How does a binder grip a surface that mixes oily side chains, aromatic rings, exposed backbone and a positive charge? Hydrophobic groups gain from being buried, while polar groups pay for losing water unless they find a new partner. That is the problem posed by this site on a thioredoxin family protein from Bacteroidota, and the binder facing it is a nanobody.

The target sequence: MVAASSSLVLVDFGSRYCGACKKLIPVLDSLKANSAFTPKVISIEVYDNTNLAKELKVNVLPTLVLYKDGKEVWKKQGFSSTAQVIAQTELAKNGLAANNK

The starting nanobody: QVQLQESGGGLVQAGGSLRLSCAASGRTVSDLSIGWFRQAPGKEREFVATVQAYSDYIVYADFVKGRFTLSRDNAKNMVYLQMNSLKPEDTAVYYCGAAELFVLDFKEEYYDYWGQGTQVTVSS

Residues are numbered sequentially along each chain, not by an antibody scheme. All structures and changes in binding here come from computation, not experiment.

The nanobody starts with two loops on the target. In CDR2, Y54 lies against target G19 and A20, and Y57 against target Y17 and Y47. In CDR3, L101, F102 and L104 meet the target around V60 and L61, while D105 and Y110 engage target N59. Each step mutates the working design, the best so far, and only improvements carry forward.

## Step 1: L101I and D105N

What do L101I and D105N do together? Predicted affinity falls sharply, and both are dropped. Binder L101 normally touches target V60, Q77 and G78, and D105 shares a backbone hydrogen bond with target N59. Isoleucine branches closer to the backbone than leucine, and asparagine removes a charge, but the mutant has no reliable bound structure to show which matters.

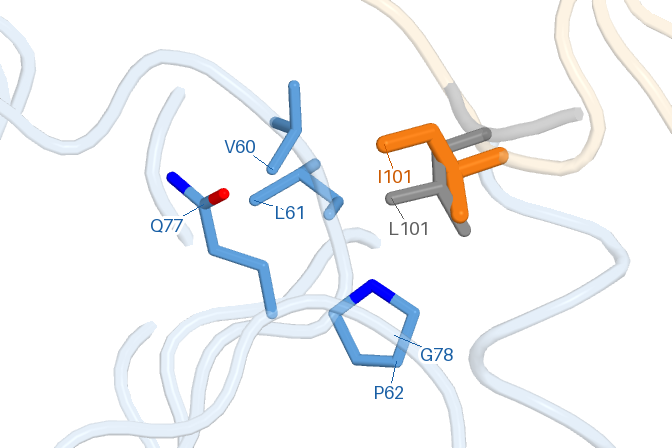
L101I near target V60, Q77 and G78, with the old side chain in gray, the new one in orange and target residues in blue. Throughout, dashed lines are the polar contacts of just the one model drawn; the description keeps to bonds found in a majority of the models.

## Step 2: L101H and Y111F

How does L101H fare alongside Y111F? The pair is expected to help and enters the working design. Histidine keeps contact with target V60 and Q77 but loses G78, and neither ring at binder position 111 steadily touches the target. Elsewhere, binder Y54 gains a backbone hydrogen bond with target G19 and leaves A20, while D105 loses its backbone bond to target N59. This mixed exchange singles out neither mutation.

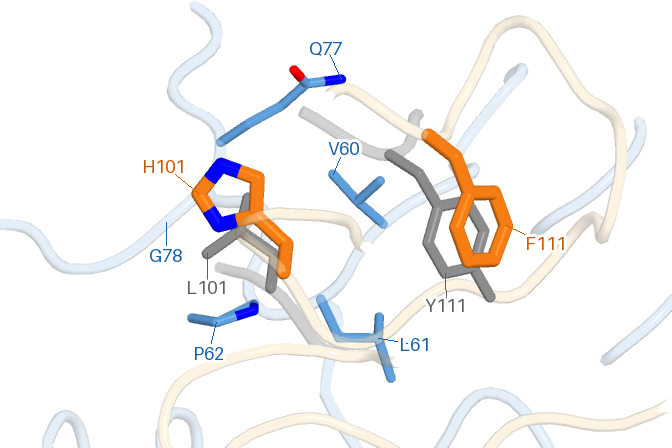
L101H and Y111F, with target V60, Q77 and G78.

## Step 3: A53V and Y57T

What if CDR2 takes A53V and Y57T? This is expected to hurt badly, so neither stays. Binder A53 only grazes target G19, while Y57 rests against target Y17. Valine may crowd the loop, or threonine may be too small to replace the ring, but the mutant cannot be placed with confidence.

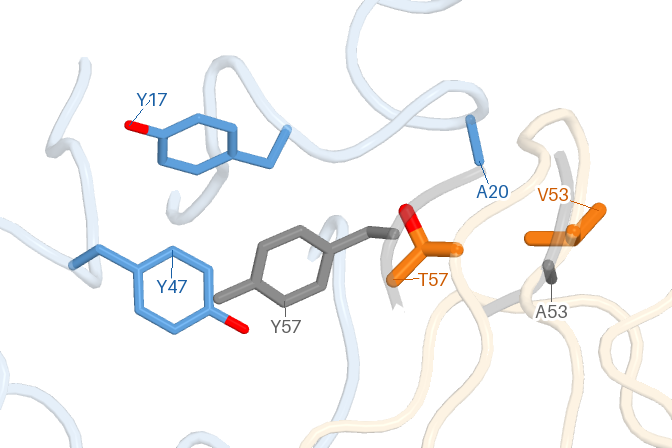
A53V and Y57T, with target Y17, A20 and Y47.

## Step 4: V103S and Y110T

What comes of two small hydroxyl side chains, V103S and Y110T? Predicted affinity drops steeply, and the working design stands. Beforehand, binder V103 brushes target N59, and Y110 leans on that asparagine and hydrogen bonds to it. No trustworthy complex emerges afterward, leaving either mutation a possible cause.

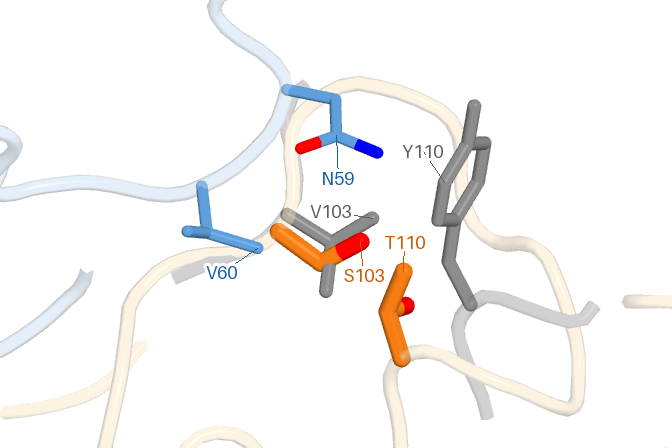
V103S and Y110T near target N59 and V60.

## Step 5: Y54E

How does Y54E, a ring exchanged for an acid, affect binding? Predicted affinity rises greatly, and the mutation is kept. Like tyrosine, glutamate sits against target G19 and shares a backbone hydrogen bond with it. It also forms a salt bridge with target K23. Because this is a lone mutation that preserves the old contacts, pairing a negative charge with that lysine is the likely source of the gain.

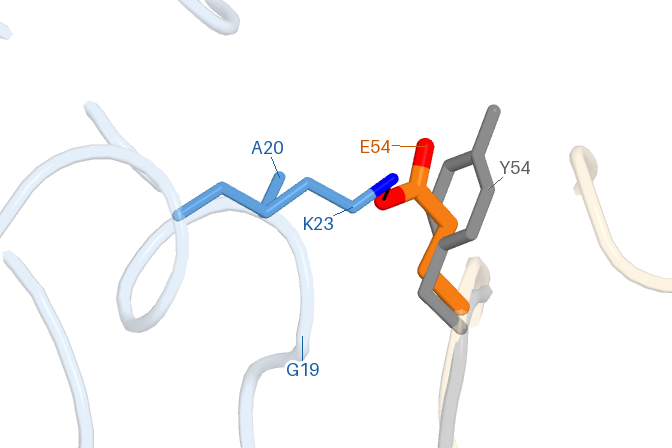
Y54E beside target G19, A20 and K23.

## Step 6: E54Y and V103L

What happens when the reversal E54Y comes with V103L? The combination is expected to hurt and is set aside. Tyrosine retains the contacts with target G19 but gives up the salt bridge to K23. Binder L103 only skims target Y47, N59 and V60, and D105 gains contact with target N59. These additions apparently cannot make up for the missing charge pair.

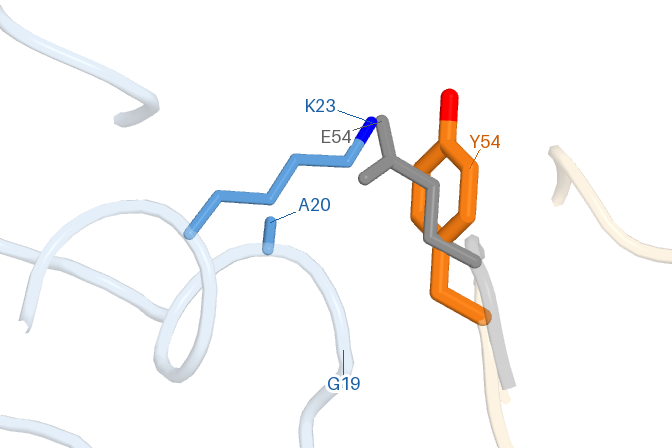
E54Y beside target G19, A20 and K23.

## Step 7: F102Y and V103L

And if V103L is paired with F102Y? Predicted affinity rises, and both join the working design. Binder Y102 keeps phenylalanine's contacts with target Y17, C18, Y47 and L61, including the backbone bond to L61, and adds a hydrogen bond to Y47. Binder L103, like valine, only brushes target N59 and V60. Over in CDR2, S55 gains a hydrogen bond to the backbone of target Y17. Any of these changes could contribute.

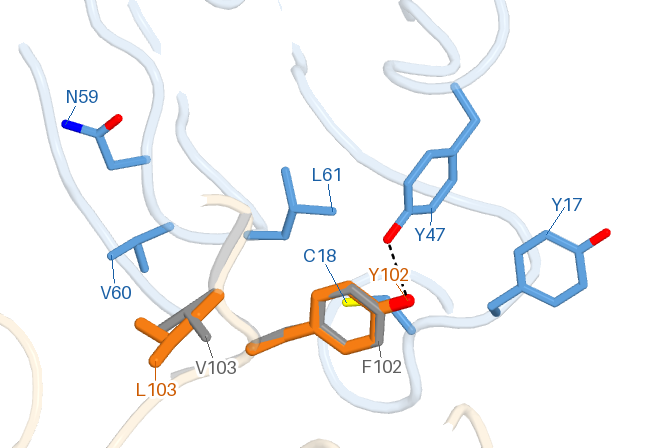
F102Y and V103L, with target Y17, C18, Y47, N59, V60 and L61.

## Step 8: H101L

Does restoring leucine with H101L matter? Predicted affinity hardly moves, so histidine stays. By now binder H101 touches only target V60, whereas leucine also reaches Q77 and G78. That wider contact brings no evident reward, and histidine shows no clear advantage of its own in this setting.

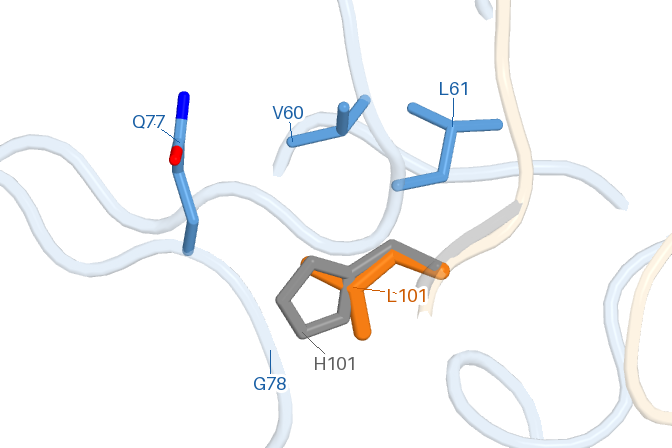
H101L near target V60, Q77 and G78.

## Step 9: Y102F

What does removing a hydroxyl with Y102F do? Expected binding is about the same, and Y102 remains. The hydrogen bond to target Y47 disappears, while the ring's other contacts and the backbone bond to target L61 survive. The hydroxyl therefore seems to add little. This hints that V103L contributes in step 7, though its light contacts do not explain how.

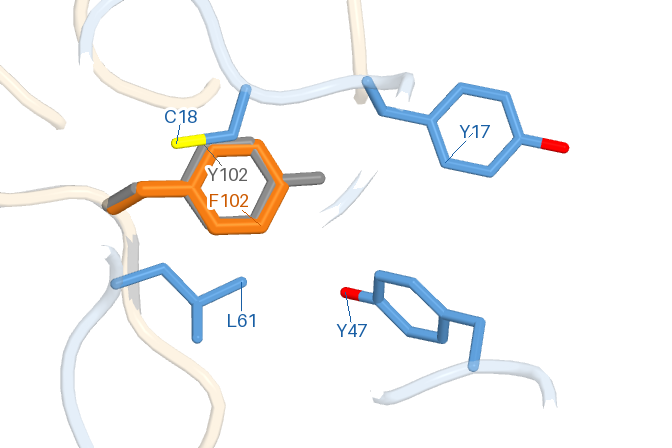
Y102F among target Y17, C18, Y47 and L61.

## Step 10: L104S

How does the interface respond to L104S? Predicted affinity falls a long way, and leucine is retained. Binder L104 nestles among target V46, Y47, V58, N59 and L61. Serine keeps the backbone bond to N59 and adds a hydrogen bond to the backbone of V58, but no longer fits snugly against V46, Y47 or V58. Binder Y110 also loses its hydrogen bond to target N59. A new polar bond seems poor compensation for vacating a hydrophobic pocket.

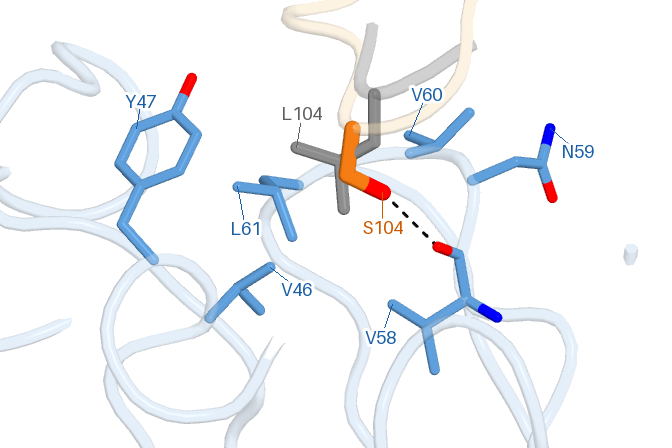
L104S among target V46, Y47, V58, N59 and L61.

## Step 11: F106Y

What about adding a hydroxyl with F106Y? It makes no appreciable difference to predicted affinity and is not adopted. Neither ring has lasting contact with the target, so the hydroxyl presumably has no partner there.

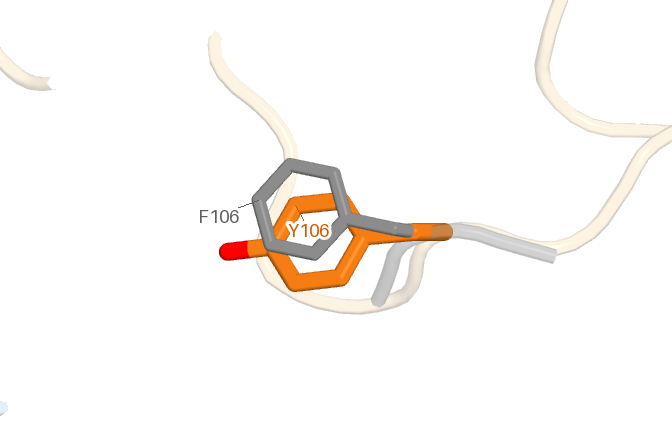
F106Y, with no target residue close enough to draw.

## Step 12: L104Y

Where does the aromatic swap L104Y lead? Predicted affinity holds level, so the working design keeps leucine. Tyrosine preserves contact with target V46, Y47, N59 and L61 and trades V58 for the target's A53. Its backbone bond to N59 persists, and binder D105 regains one too. Taken with serine, this suggests that the pocket needs nonpolar bulk but accepts more than one shape.

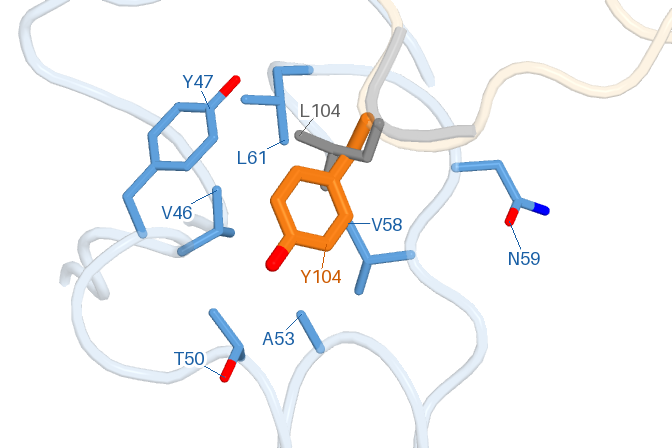
L104Y among target V46, Y47, A53, V58, N59 and L61.

## Step 13: Y110D

What is the effect of Y110D? Binding is expected to stay much the same, and tyrosine remains. Binder Y110 lies against target N59 and hydrogen bonds to it, whereas aspartate scarcely reaches it. That bond appears dispensable here, which supports the vacated pocket as the problem in step 10. It also casts some suspicion on V103S in step 4, although threonine and aspartate need not behave alike.

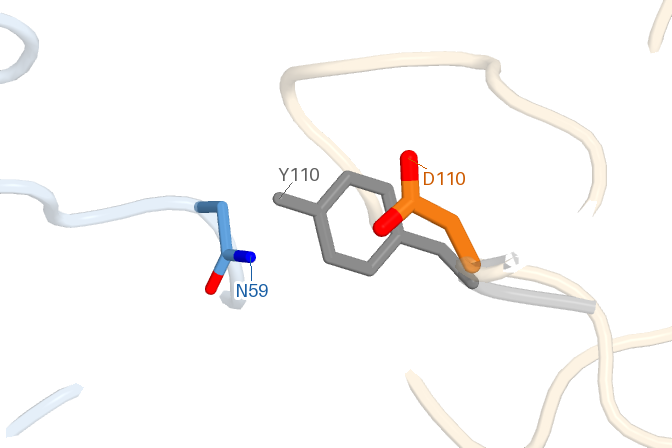
Y110D near target N59.

## Step 14: S55V and H101I

How do S55V and H101I fare together? They are expected to hurt severely and are discarded. Binder S55 hydrogen bonds to the backbone of target Y17, and H101 touches target V60. Valine has no hydroxyl for such a bond, and isoleucine adds bulk near the CDR3 backbone. Without a dependable model of the complex, both explanations remain guesses.

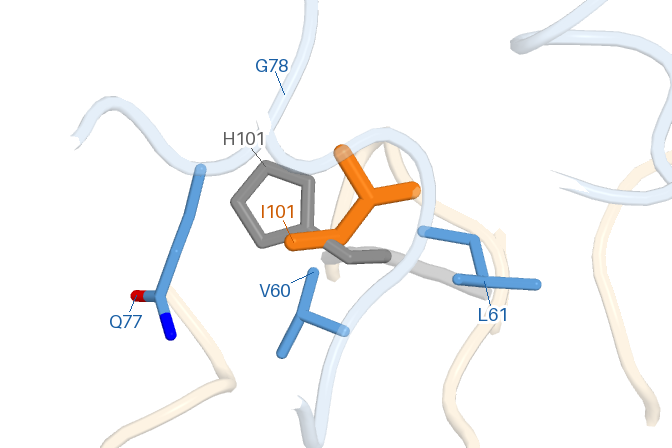
H101I near target V60, L61, Q77 and G78.

## Step 15: S55M and H101I

What if H101I comes with S55M instead? Predicted affinity again plunges, and neither is kept. No convincing bound arrangement appears. Methionine is flexible and unbranched, but it too lacks serine's hydroxyl for target Y17. Isoleucine at binder position 101 is common to steps 1, 14 and 15, making its branching a reasonable suspect, though it is never tested alone.

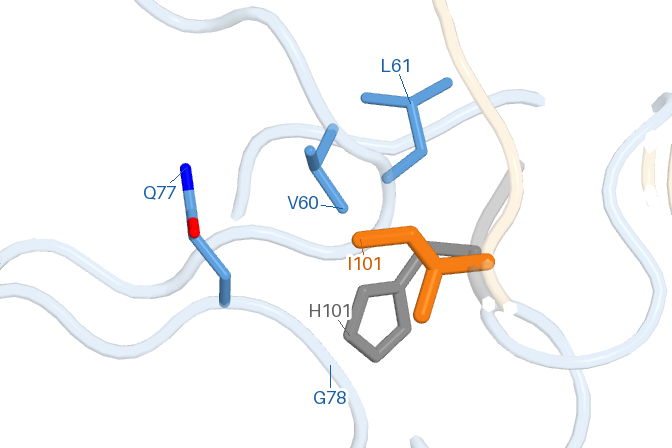
H101I, with target V60, L61, Q77 and G78.

## Step 16: E54W and Y57F

What do E54W and Y57F bring to CDR2? Predicted affinity falls heavily, leaving the working design unchanged. Tryptophan maintains the contacts with target G19 but cannot form a salt bridge with K23. Binder Y57 lies against target Y17 and Y47, while phenylalanine only grazes Y47. The lost charge pair fits steps 5 and 6, but the loosened aromatic contact may share the blame.

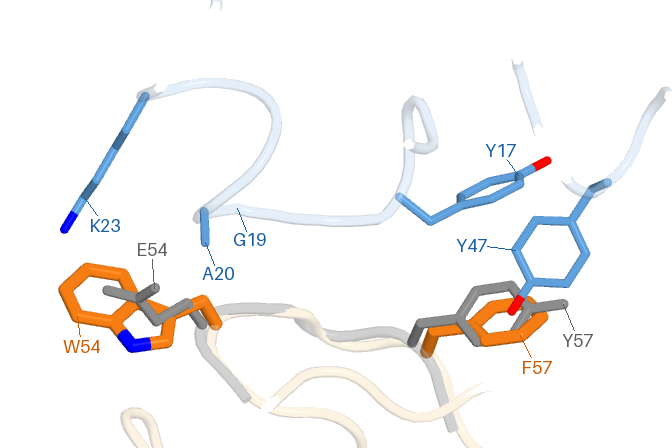
E54W and Y57F, with target Y17, G19, K23 and Y47.

## Step 17: H101L and Y102I

How does H101L combine with Y102I? The pair is expected to hurt greatly and is rejected. In the working design, H101 touches target V60, and Y102 spans target Y17, C18, Y47 and L61. The mutant's placement is too uncertain to read. Since H101L alone is neutral in step 8, Y102I is the likelier cause, perhaps because isoleucine cannot cover the same surface as a flat ring.

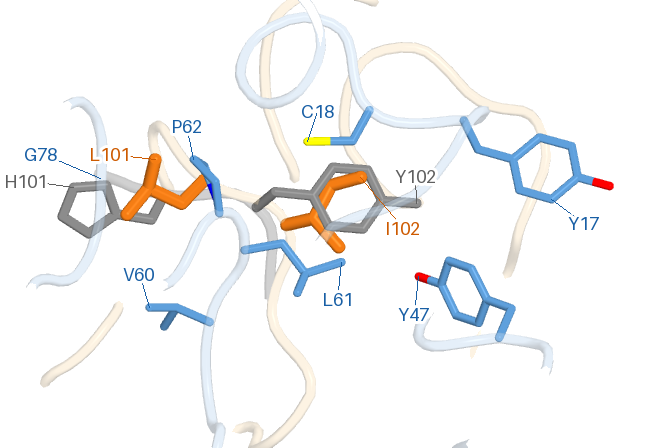
H101L and Y102I, with target Y17, C18, Y47, V60 and L61.

## What this target wants

The best design overall is the one from step 7, carrying Y54E, L101H, F102Y, V103L and Y111F. It is predicted to bind far better than the starting nanobody, with a confidently modelled interface.

Its sequence: QVQLQESGGGLVQAGGSLRLSCAASGRTVSDLSIGWFRQAPGKEREFVATVQAESDYIVYADFVKGRFTLSRDNAKNMVYLQMNSLKPEDTAVYYCGAAEHYLLDFKEEYFDYWGQGTQVTVSS

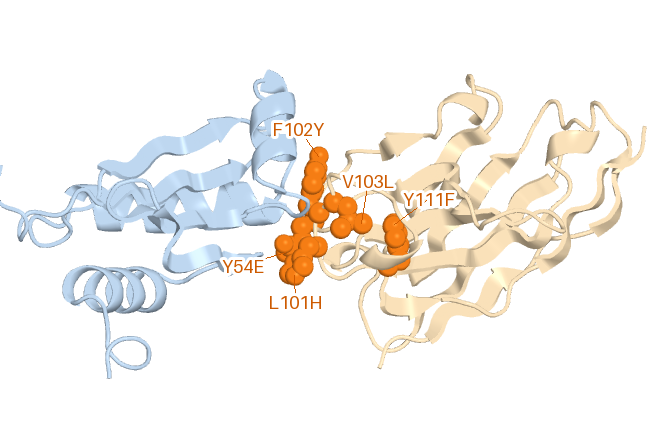
The final complex, with the target in pale blue, the binder in pale orange and side chains that differ from the start as orange spheres.

The predictions favor a CDR3 anchored at positions 102 and 104, whose backbones hydrogen bond to target L61 and N59. Position 102 suits an aromatic ring, phenylalanine or tyrosine, against target Y17, C18 and Y47. Position 104 needs hydrophobic bulk, leucine or tyrosine, beside target V46, Y47 and L61.

In CDR2, the clearest predicted preference is glutamate at 54, opposite target K23. Serine at 55 and tyrosine at 57 look worth keeping, as does leucine at 103 in CDR3, though that evidence comes from paired mutations. There is more freedom at binder positions 101 (histidine or leucine), 106 (phenylalanine or tyrosine) and 110 (tyrosine or aspartate).

The predictions argue against a small polar residue at 104, an uncharged ring at 54 and, less certainly, isoleucine at 101 or 102. On this surface, a filled pocket and a matched charge appear to count for more than an extra side-chain hydrogen bond.